Picture the face of the target that this antibody covers: a patch of neighbouring β-strands, with loops along one edge. It is a mixed surface, with acidic and basic side chains set among small, greasy and glycine-rich stretches. The target is a cupin domain-containing protein from bacteria, and the sequence shown may be one domain of it. Cupins are a large family built around a small β-barrel.

Target: MKEITDGGYLELVSEFEVAGGGLVDPHSHPTHEFYYVTSGRGLMTIDGEEREIAQGDLVHIPPNLVHSLRPVSEHAPIHCFCFAVGLAGTNAVDYTNH

The binder is an antibody Fv, two variable domains called VH and VL, and we number each chain straight along the sequence shown.

Starting design: VH: QVHLQQSGAELMKPGASVKISCKATGYTFTWFFMEWVKQRPGHGLEWLGEINPKRGTAHYNEKFKGKATFTTDTSSNTAYMQLSSLTSEDSAVYYCSRMILVTDKNYWGQGTSVTVSS VL: DIVMTQATPSIPVTPGESVSISCRSNKSLLNSGGKYLLYWFLQRPGQSPRLLIFRASNRASGVPDRFSGSGSGTAFTLRISRVEAADVGIYFCLQNMQGPLTFGAGTKLELK

One caution: the structures and the outcomes in this talk are all computed, and none has been measured.

In the starting model, VH lies over the strands. Phe32 and Phe33 cover the target's Glu50 to Glu52, Arg41 and Ala54; VH Glu50 pairs with the target's Arg41; VH Lys54 and Arg55 reach Asp57. VL sits by the loop holding the target's Glu74 and His75. We try mutations in turn, each on the best design so far, the parent sequence.

Scoring phenylalanine 32 to aspartate in VH, with arginine 55 to histidine and glutamine 98 to aspartate in VL, suggests much poorer predicted binding to the target. In the parent sequence, VH Phe32 lies against the target's Glu50 and Arg51, and VL Arg55 forms a salt bridge with Glu74. With the mutations, the model no longer places the binder with confidence. Aspartate probably sits badly beside the acidic Glu50, though three changes share this result. The parent sequence stays.

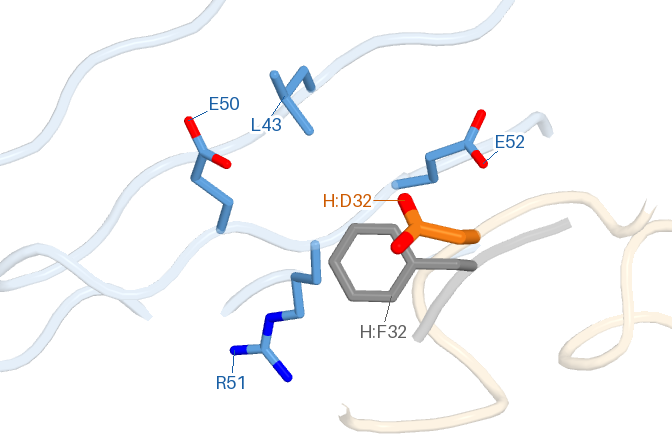
VH phenylalanine 32 to aspartate, laid onto the earlier design's pose near the target's Leu43, Glu50, Arg51 and Glu52; old side chain gray, new one orange, target residues blue. Throughout, dashed lines are the polar contacts of just the one model drawn; the text counts only contacts that most of the models share.

The VL methionine 97 to valine variant is set against the running best, and its predicted binding to the target is found to be indistinguishable. Residue 97, in the third VL loop, touches the target's His75 through its backbone, and that hydrogen bond survives. The side chain probably matters little here, since the contact doesn't depend on it. Methionine stays.

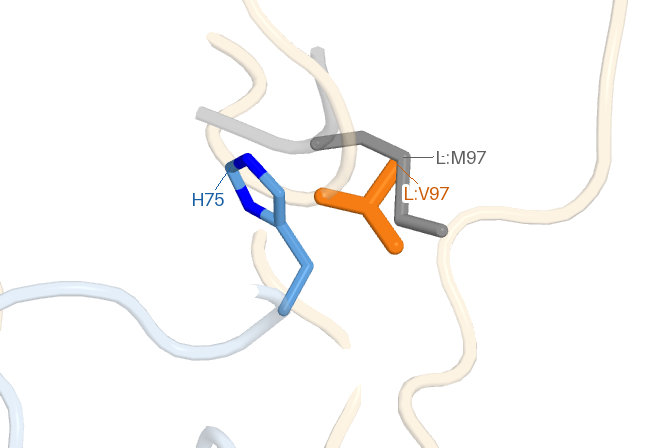
VL methionine 97 to valine beside the target's His75.

If we introduce phenylalanine 32 to histidine and arginine 55 to leucine, both in VH, what we will see is much looser binding, according to the model. VH Arg55 starts with a salt bridge to the target's Asp57 and hydrogen bonds to the backbone of Gln55 and Gly56. Leucine has no charge to offer Asp57, a likely part of the loss, but histidine 32 changes at the same time. The predicted complex is no longer well defined, and neither mutation is kept.

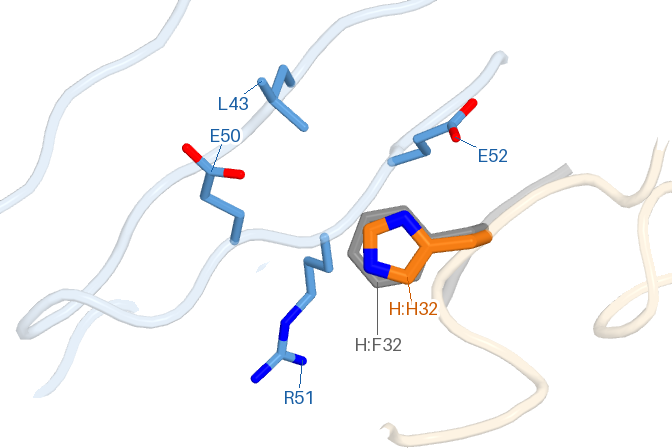
VH phenylalanine 32 to histidine near the target's Leu43, Glu50, Arg51 and Glu52.

When introduced into this binder, serine 32 to aspartate and glycine 33 to lysine, neighbours in the first VL loop, improve predicted binding to the target. Neither original residue has a steady contact. Asp32 gains none, and Lys33 only grazes the target's Ala19 and Gly20. So the contacts explain little, and the pair can't be separated. Both mutations join the parent sequence.

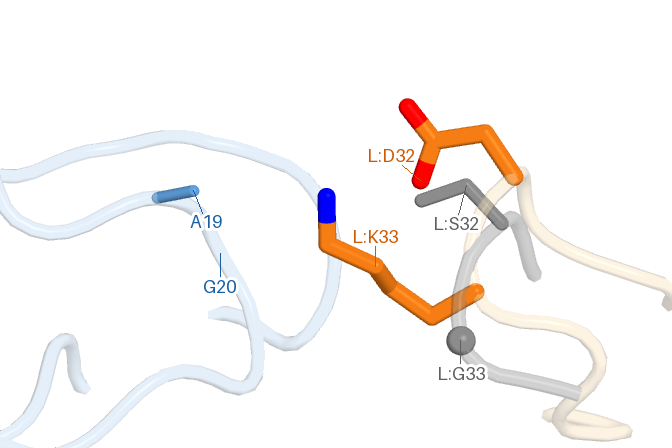
VL serine 32 to aspartate and glycine 33 to lysine near the target's Ala19 and Gly20.

Scoring phenylalanine 33 to serine in VH and asparagine 31 to tyrosine in VL suggests much poorer predicted binding to the target. VH Phe33 packs against the target's Arg41, Glu52 and Ala54, while VL Asn31 hydrogen-bonds to the backbone of Glu74. No trustworthy arrangement comes back for the variant. Serine is probably too small to replace the phenylalanine's packing, but tyrosine may share the blame. Both are dropped.

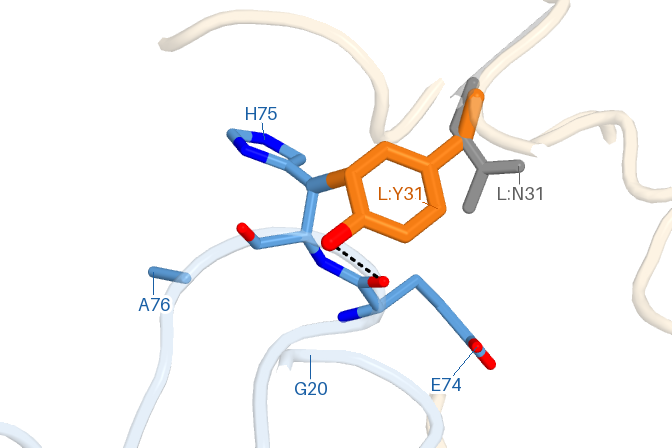
VL asparagine 31 to tyrosine near the target's Gly20, Glu74, His75 and Ala76.

The variant with isoleucine 100 to asparagine and valine 102 to threonine, both in the third VH loop, is set against the running best, and its predicted binding to the target is found to be far inferior. Ile100 packs on the target's Glu52 and Val72; Val102 packs on Val72, Ser73 and Glu74, and its backbone bonds to Arg70. The model loses its grip on the complex. Polar side chains are likely a poor exchange for greasy ones against Val72. The parent sequence is unchanged.

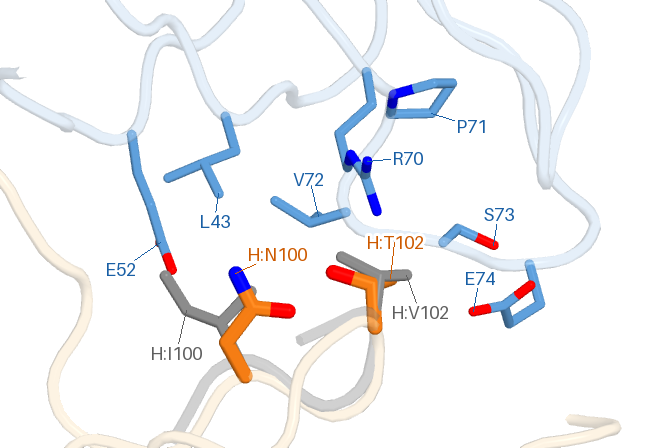
VH isoleucine 100 to asparagine and valine 102 to threonine near the target's Leu43, Glu52, Arg70, Pro71, Val72, Ser73 and Glu74.

If we introduce arginine 55 to serine in VH, with asparagine 31 to lysine and asparagine 96 to leucine in VL, what we will see is much looser binding, again as a prediction. VH Arg55 is still paired with the target's Asp57, VL Asn31 still bonds to the backbone of Glu74, and VL Asn96 just brushes His75. The variant's placement is uncertain. Serine, short and uncharged, presumably can't replace the arginine's salt bridge; the shares of the other two are unknown. All three are set aside.

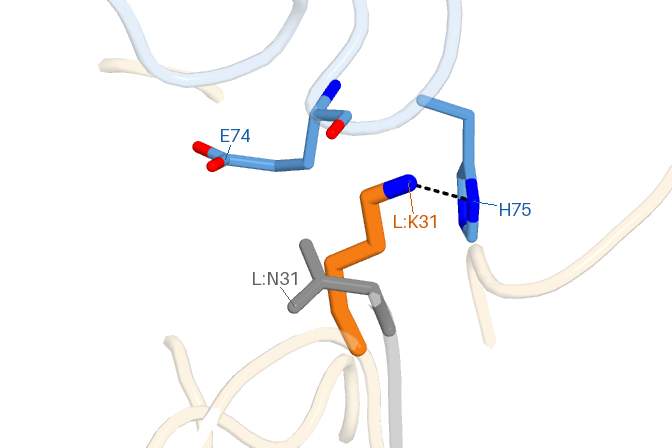
VL asparagine 31 to lysine near the target's Glu74 and His75.

When introduced into this binder, VH isoleucine 100 to phenylalanine severely impairs predicted binding to the target. This mutation is alone, so the result belongs to it. Isoleucine packs on the target's Glu52 and Val72; with phenylalanine, the model settles on no reliable complex. The likeliest reason is size, a bulky ring where a compact side chain had fitted. Isoleucine stays.

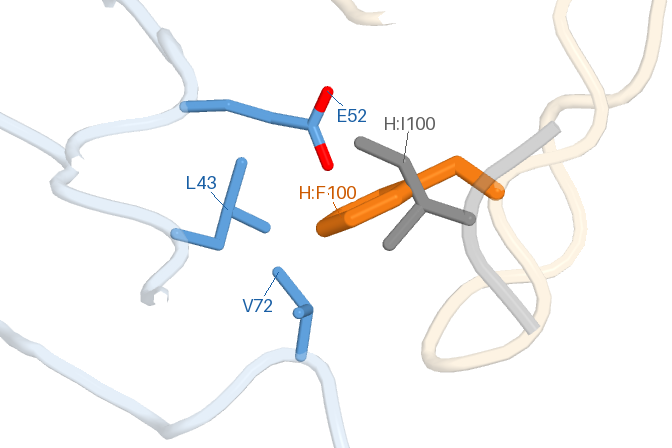
VH isoleucine 100 to phenylalanine near the target's Leu43, Glu52 and Val72.

Scoring phenylalanine 33 to tryptophan and glutamate 50 to glutamine in VH, with asparagine 96 to phenylalanine in VL, suggests much poorer predicted binding to the target. VH Glu50 holds a salt bridge with the target's Arg41, right beside the packing of Phe33. Glutamine carries no charge, so that salt bridge can't form, which may account for part of the drop. The two larger aromatics arrive with it, and nothing separates them. The parent sequence carries on.

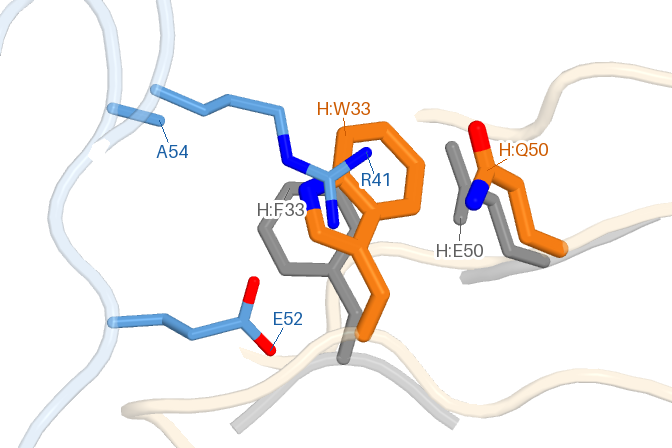
VH phenylalanine 33 to tryptophan and glutamate 50 to glutamine, laid onto the earlier design's pose near the target's Arg41, Glu52 and Ala54.

The variant with tryptophan 31 to aspartate in VH, and leucine 37 to alanine and methionine 97 to arginine in VL, is set against the running best, and its predicted binding to the target is found to be superior. VH Trp31 packed on the target's Glu49 and Arg51; Asp31 keeps Arg51 and the backbone pairing with Glu52. VL Ala37 still packs on Glu74, and Arg97 bonds to His75 through its backbone. Elsewhere, VH Glu35 gains a salt bridge with Arg41. A smaller, polar residue may suit the spot by Arg51, but the credit is shared. All three mutations are carried forward.

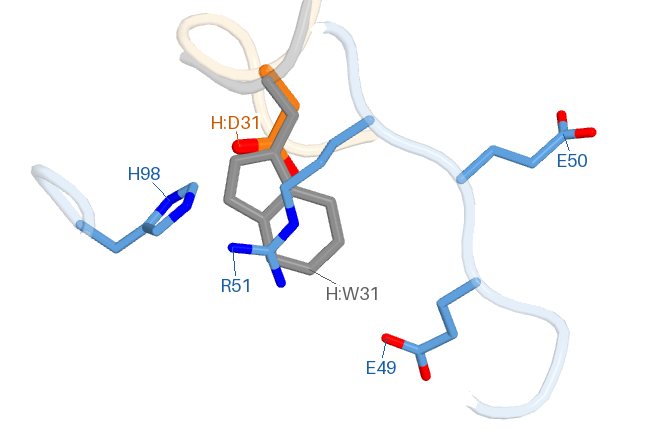
VH tryptophan 31 to aspartate near the target's Glu49, Glu50, Arg51 and His98.

If we introduce isoleucine 100 to methionine in VH, what we will see is looser binding, in the model's estimate. It is a plain loss, smaller than phenylalanine's at the same position. Methionine keeps the packing on the target's Glu52 and Val72 and even adds Leu43. But VH Glu35 loses its salt bridge with Arg41, and Phe32 and Val102 each give up a contact. The longer side chain perhaps disturbs its surroundings. Isoleucine stays again.

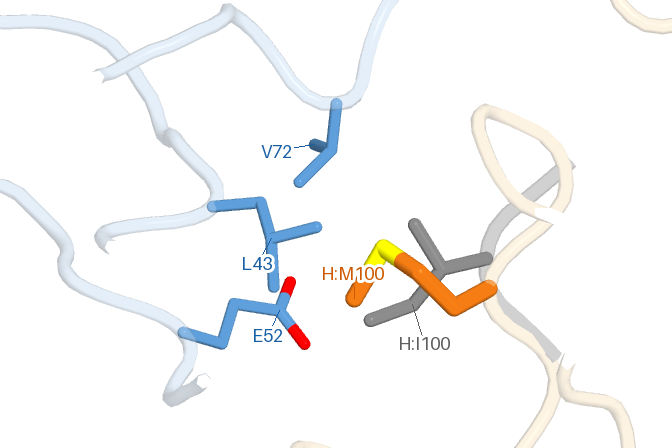
VH isoleucine 100 to methionine near the target's Leu43, Glu52 and Val72.

When introduced into this binder, VL asparagine 96 to aspartate improves predicted binding to the target. Asn96 already packs on the target's Glu74 and bonds to His75 through its backbone. Asp96 keeps both, and its side chain adds hydrogen bonds to His75 and to the backbone of Glu74. An acidic group is a plausible partner for histidine. This is a single mutation, so the gain is its own, and it joins the parent sequence.

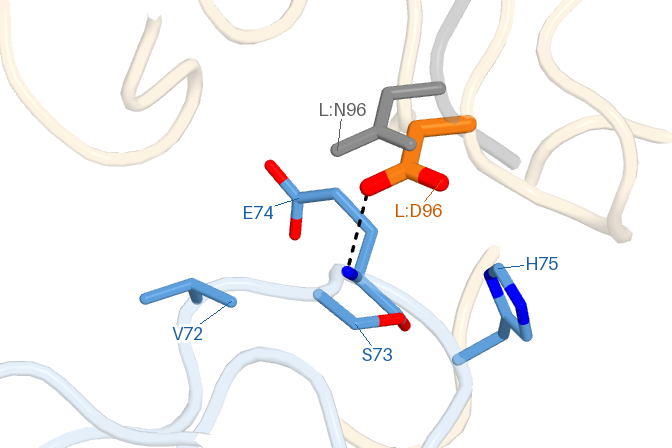
VL asparagine 96 to aspartate near the target's Val72, Ser73, Glu74 and His75.

Scoring phenylalanine 32 to tyrosine in VH, with aspartate 96 to glutamate and glycine 99 to asparagine in VL, suggests much poorer predicted binding to the target. VH Tyr32 gains a hydrogen bond to the backbone of the target's Glu50. VL Glu96, though, loses both side-chain hydrogen bonds, and Asn99 loses the backbone bond to His75. The longer acid now crowds the target's Glu74, and like charges probably repel, though the three effects stay entangled. None is kept.

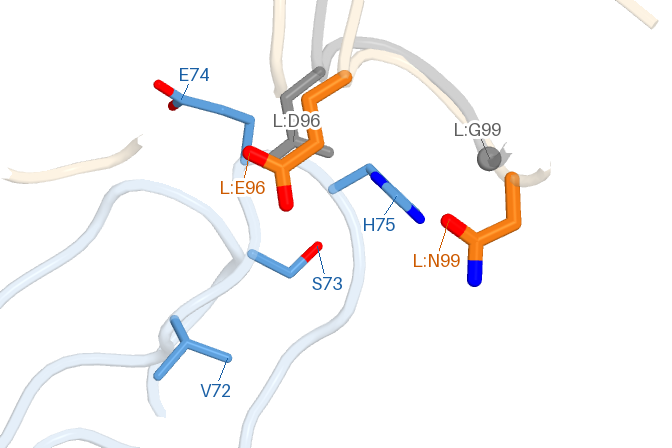
VL aspartate 96 to glutamate and glycine 99 to asparagine near the target's Val72, Ser73, Glu74 and His75.

The variant with lysine 54 to methionine and arginine 55 to lysine in VH, plus arginine 55 to phenylalanine in VL, is set against the running best, and its predicted binding to the target is found to be far inferior. VH Met54 has no lasting contact where Lys54 paired with the target's Asp57. VH Lys55 keeps its own salt bridge to Asp57 but loses Gly56. VL Phe55 still packs on Glu74 without the salt bridge. Lost charge pairing is the probable theme, shared among the three. The parent sequence holds.

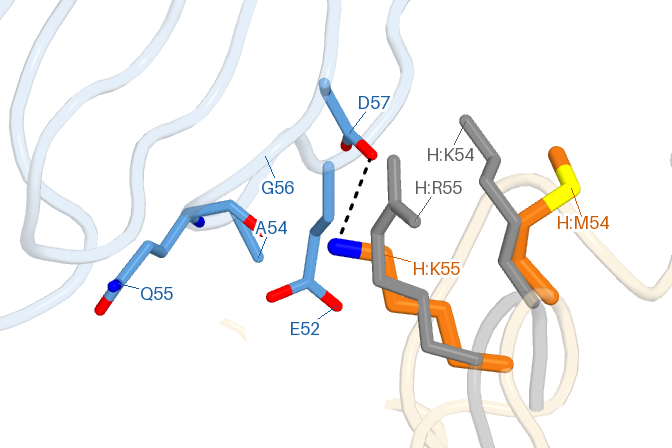
VH lysine 54 to methionine and arginine 55 to lysine near the target's Glu52, Ala54, Gln55, Gly56 and Asp57.

If we introduce isoleucine 100 to valine in VH, with lysine 33 to arginine and aspartate 96 to serine in VL, what we will see is much looser binding, by prediction. VH Val100 keeps its packing, and VL Arg33 still touches the target's Gly21 but no longer Gly22. VL Ser96 only skims Glu74 and His75, where Asp96 had held both. Serine is smaller and has no charge for His75, a likely contributor, though not an isolated one. All three are dropped.

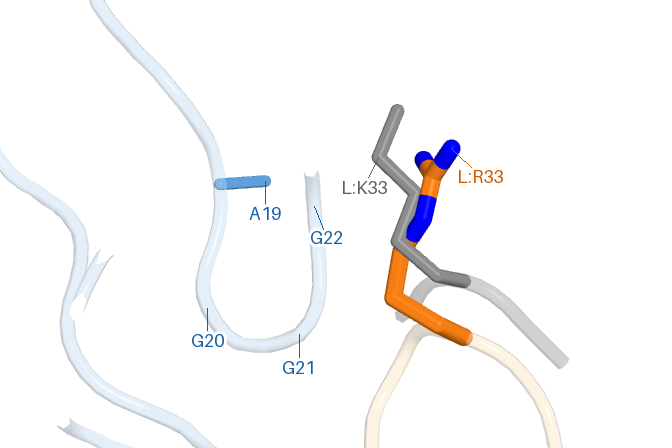
VL lysine 33 to arginine near the target's Ala19, Gly20, Gly21 and Gly22.

When introduced into this binder, aspartate 31 to histidine in VH and glutamine 98 to asparagine in VL have no effect on predicted binding to the target. VH His31 still packs on the target's Arg51, adds a hydrogen bond to it, and keeps the backbone pairing with Glu52. VL residue 98 merely skirts His75 either way. Position 31 perhaps accepts more than one polar side chain. The parent sequence is retained.

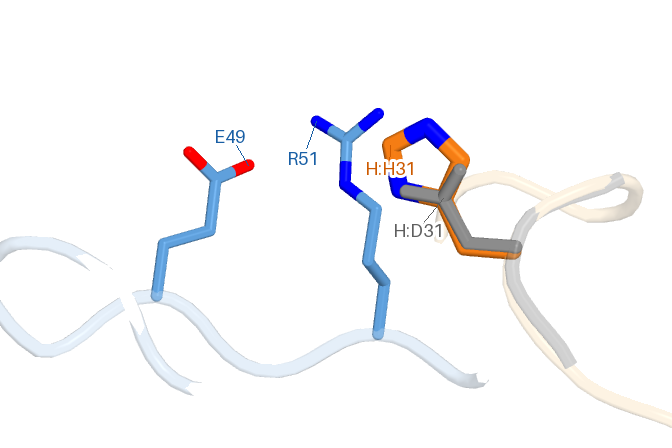
VH aspartate 31 to histidine near the target's Glu49 and Arg51.

Scoring lysine 54 to asparagine and isoleucine 100 to histidine, both in VH, suggests poorer predicted binding to the target. Asn54 is left only glancing at the target's Asp57, and His100 keeps Glu52 but loses Val72. Asparagine has no charge to pair with Asp57, which fits the loss, though histidine may contribute as much. Neither goes forward.

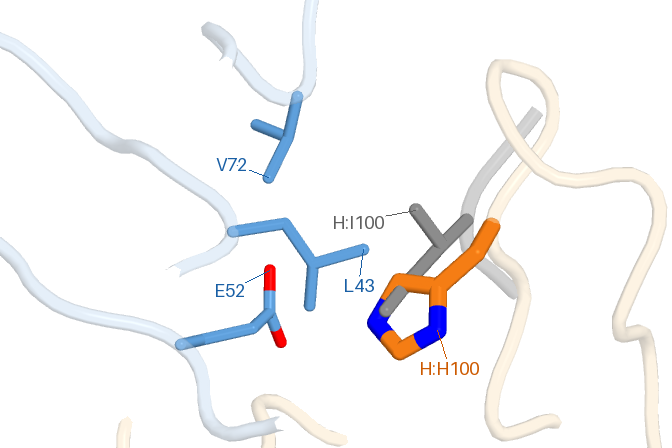
VH isoleucine 100 to histidine near the target's Leu43, Glu52 and Val72.

The variant with asparagine 31 to aspartate and aspartate 96 to asparagine, both in VL, is set against the running best, and its predicted binding to the target is found to be far inferior. Asp31 brings a negative charge close to the target's Glu74, which probably repels it. Asn96 loses the side-chain bonds and barely meets His75. Salt bridging between VH Glu35 and the target's Arg41 goes too. The two mutations aren't separated, and the parent sequence stands.

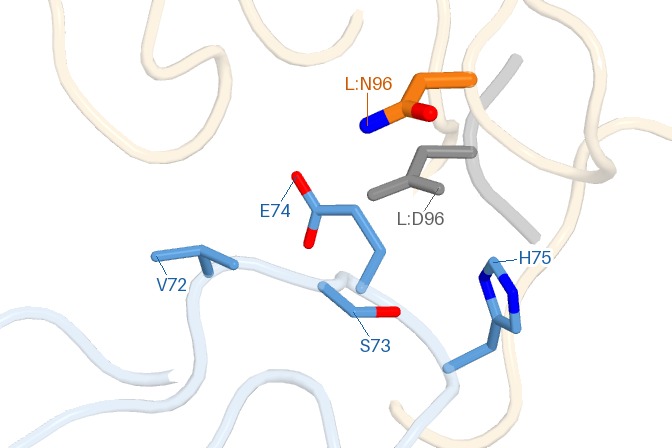
VL aspartate 96 to asparagine near the target's Val72, Ser73, Glu74 and His75.

So the best design overall is the one reached with VL asparagine 96 to aspartate. It differs from the start by Asp31 in VH and by Asp32, Lys33, Ala37, Asp96 and Arg97 in VL, and it is predicted to bind far better than the start.

Final design: VH: QVHLQQSGAELMKPGASVKISCKATGYTFTDFFMEWVKQRPGHGLEWLGEINPKRGTAHYNEKFKGKATFTTDTSSNTAYMQLSSLTSEDSAVYYCSRMILVTDKNYWGQGTSVTVSS VL: DIVMTQATPSIPVTPGESVSISCRSNKSLLNDKGKYALYWFLQRPGQSPRLLIFRASNRASGVPDRFSGSGSGTAFTLRISRVEAADVGIYFCLQDRQGPLTFGAGTKLELK

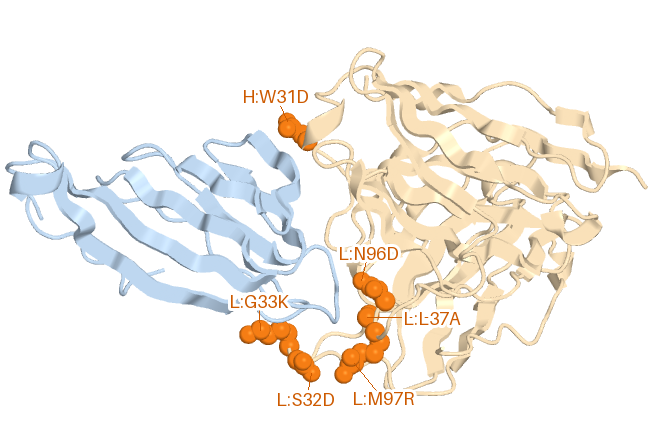
The whole final complex, target pale blue and binder pale orange, with the side chains that differ from the start shown as orange spheres.

What does this target want from a binder? On the VH side, the predictions favor phenylalanine at 32 and 33 over the strands, and acids facing the target's Arg41: Glu50, with Glu35 beside it, itself never varied. They favor basic residues at 54 and 55 for Asp57, with arginine at 55. Every replacement at these varied positions fell, but always in company. Position 100 wants a compact, greasy side chain: isoleucine beats phenylalanine and methionine in clean single tests. Valine 102 looks similar, on thinner evidence. Position 31 seems content with aspartate or histidine.

On the VL side, the clearest lesson is aspartate at 96, reaching His75 and the backbone of Glu74; glutamate, serine and asparagine there all appear in losing groups. Arginine 55 pairs with Glu74, and asparagine 31 is best left alone, again on grouped evidence. Lysine 33 and its neighbour Asp32 came in together on a predicted gain that the contacts hardly explain. Position 97 works through its backbone, so its side chain looks fairly free.

As for what to avoid, the predictions count against extra bulk at VH 100, against losing the charges that meet Arg41, Asp57 and Glu74, and, more tentatively, against new negative charge beside the target's Glu50 or Glu74, unless, like Asp96, it also finds His75.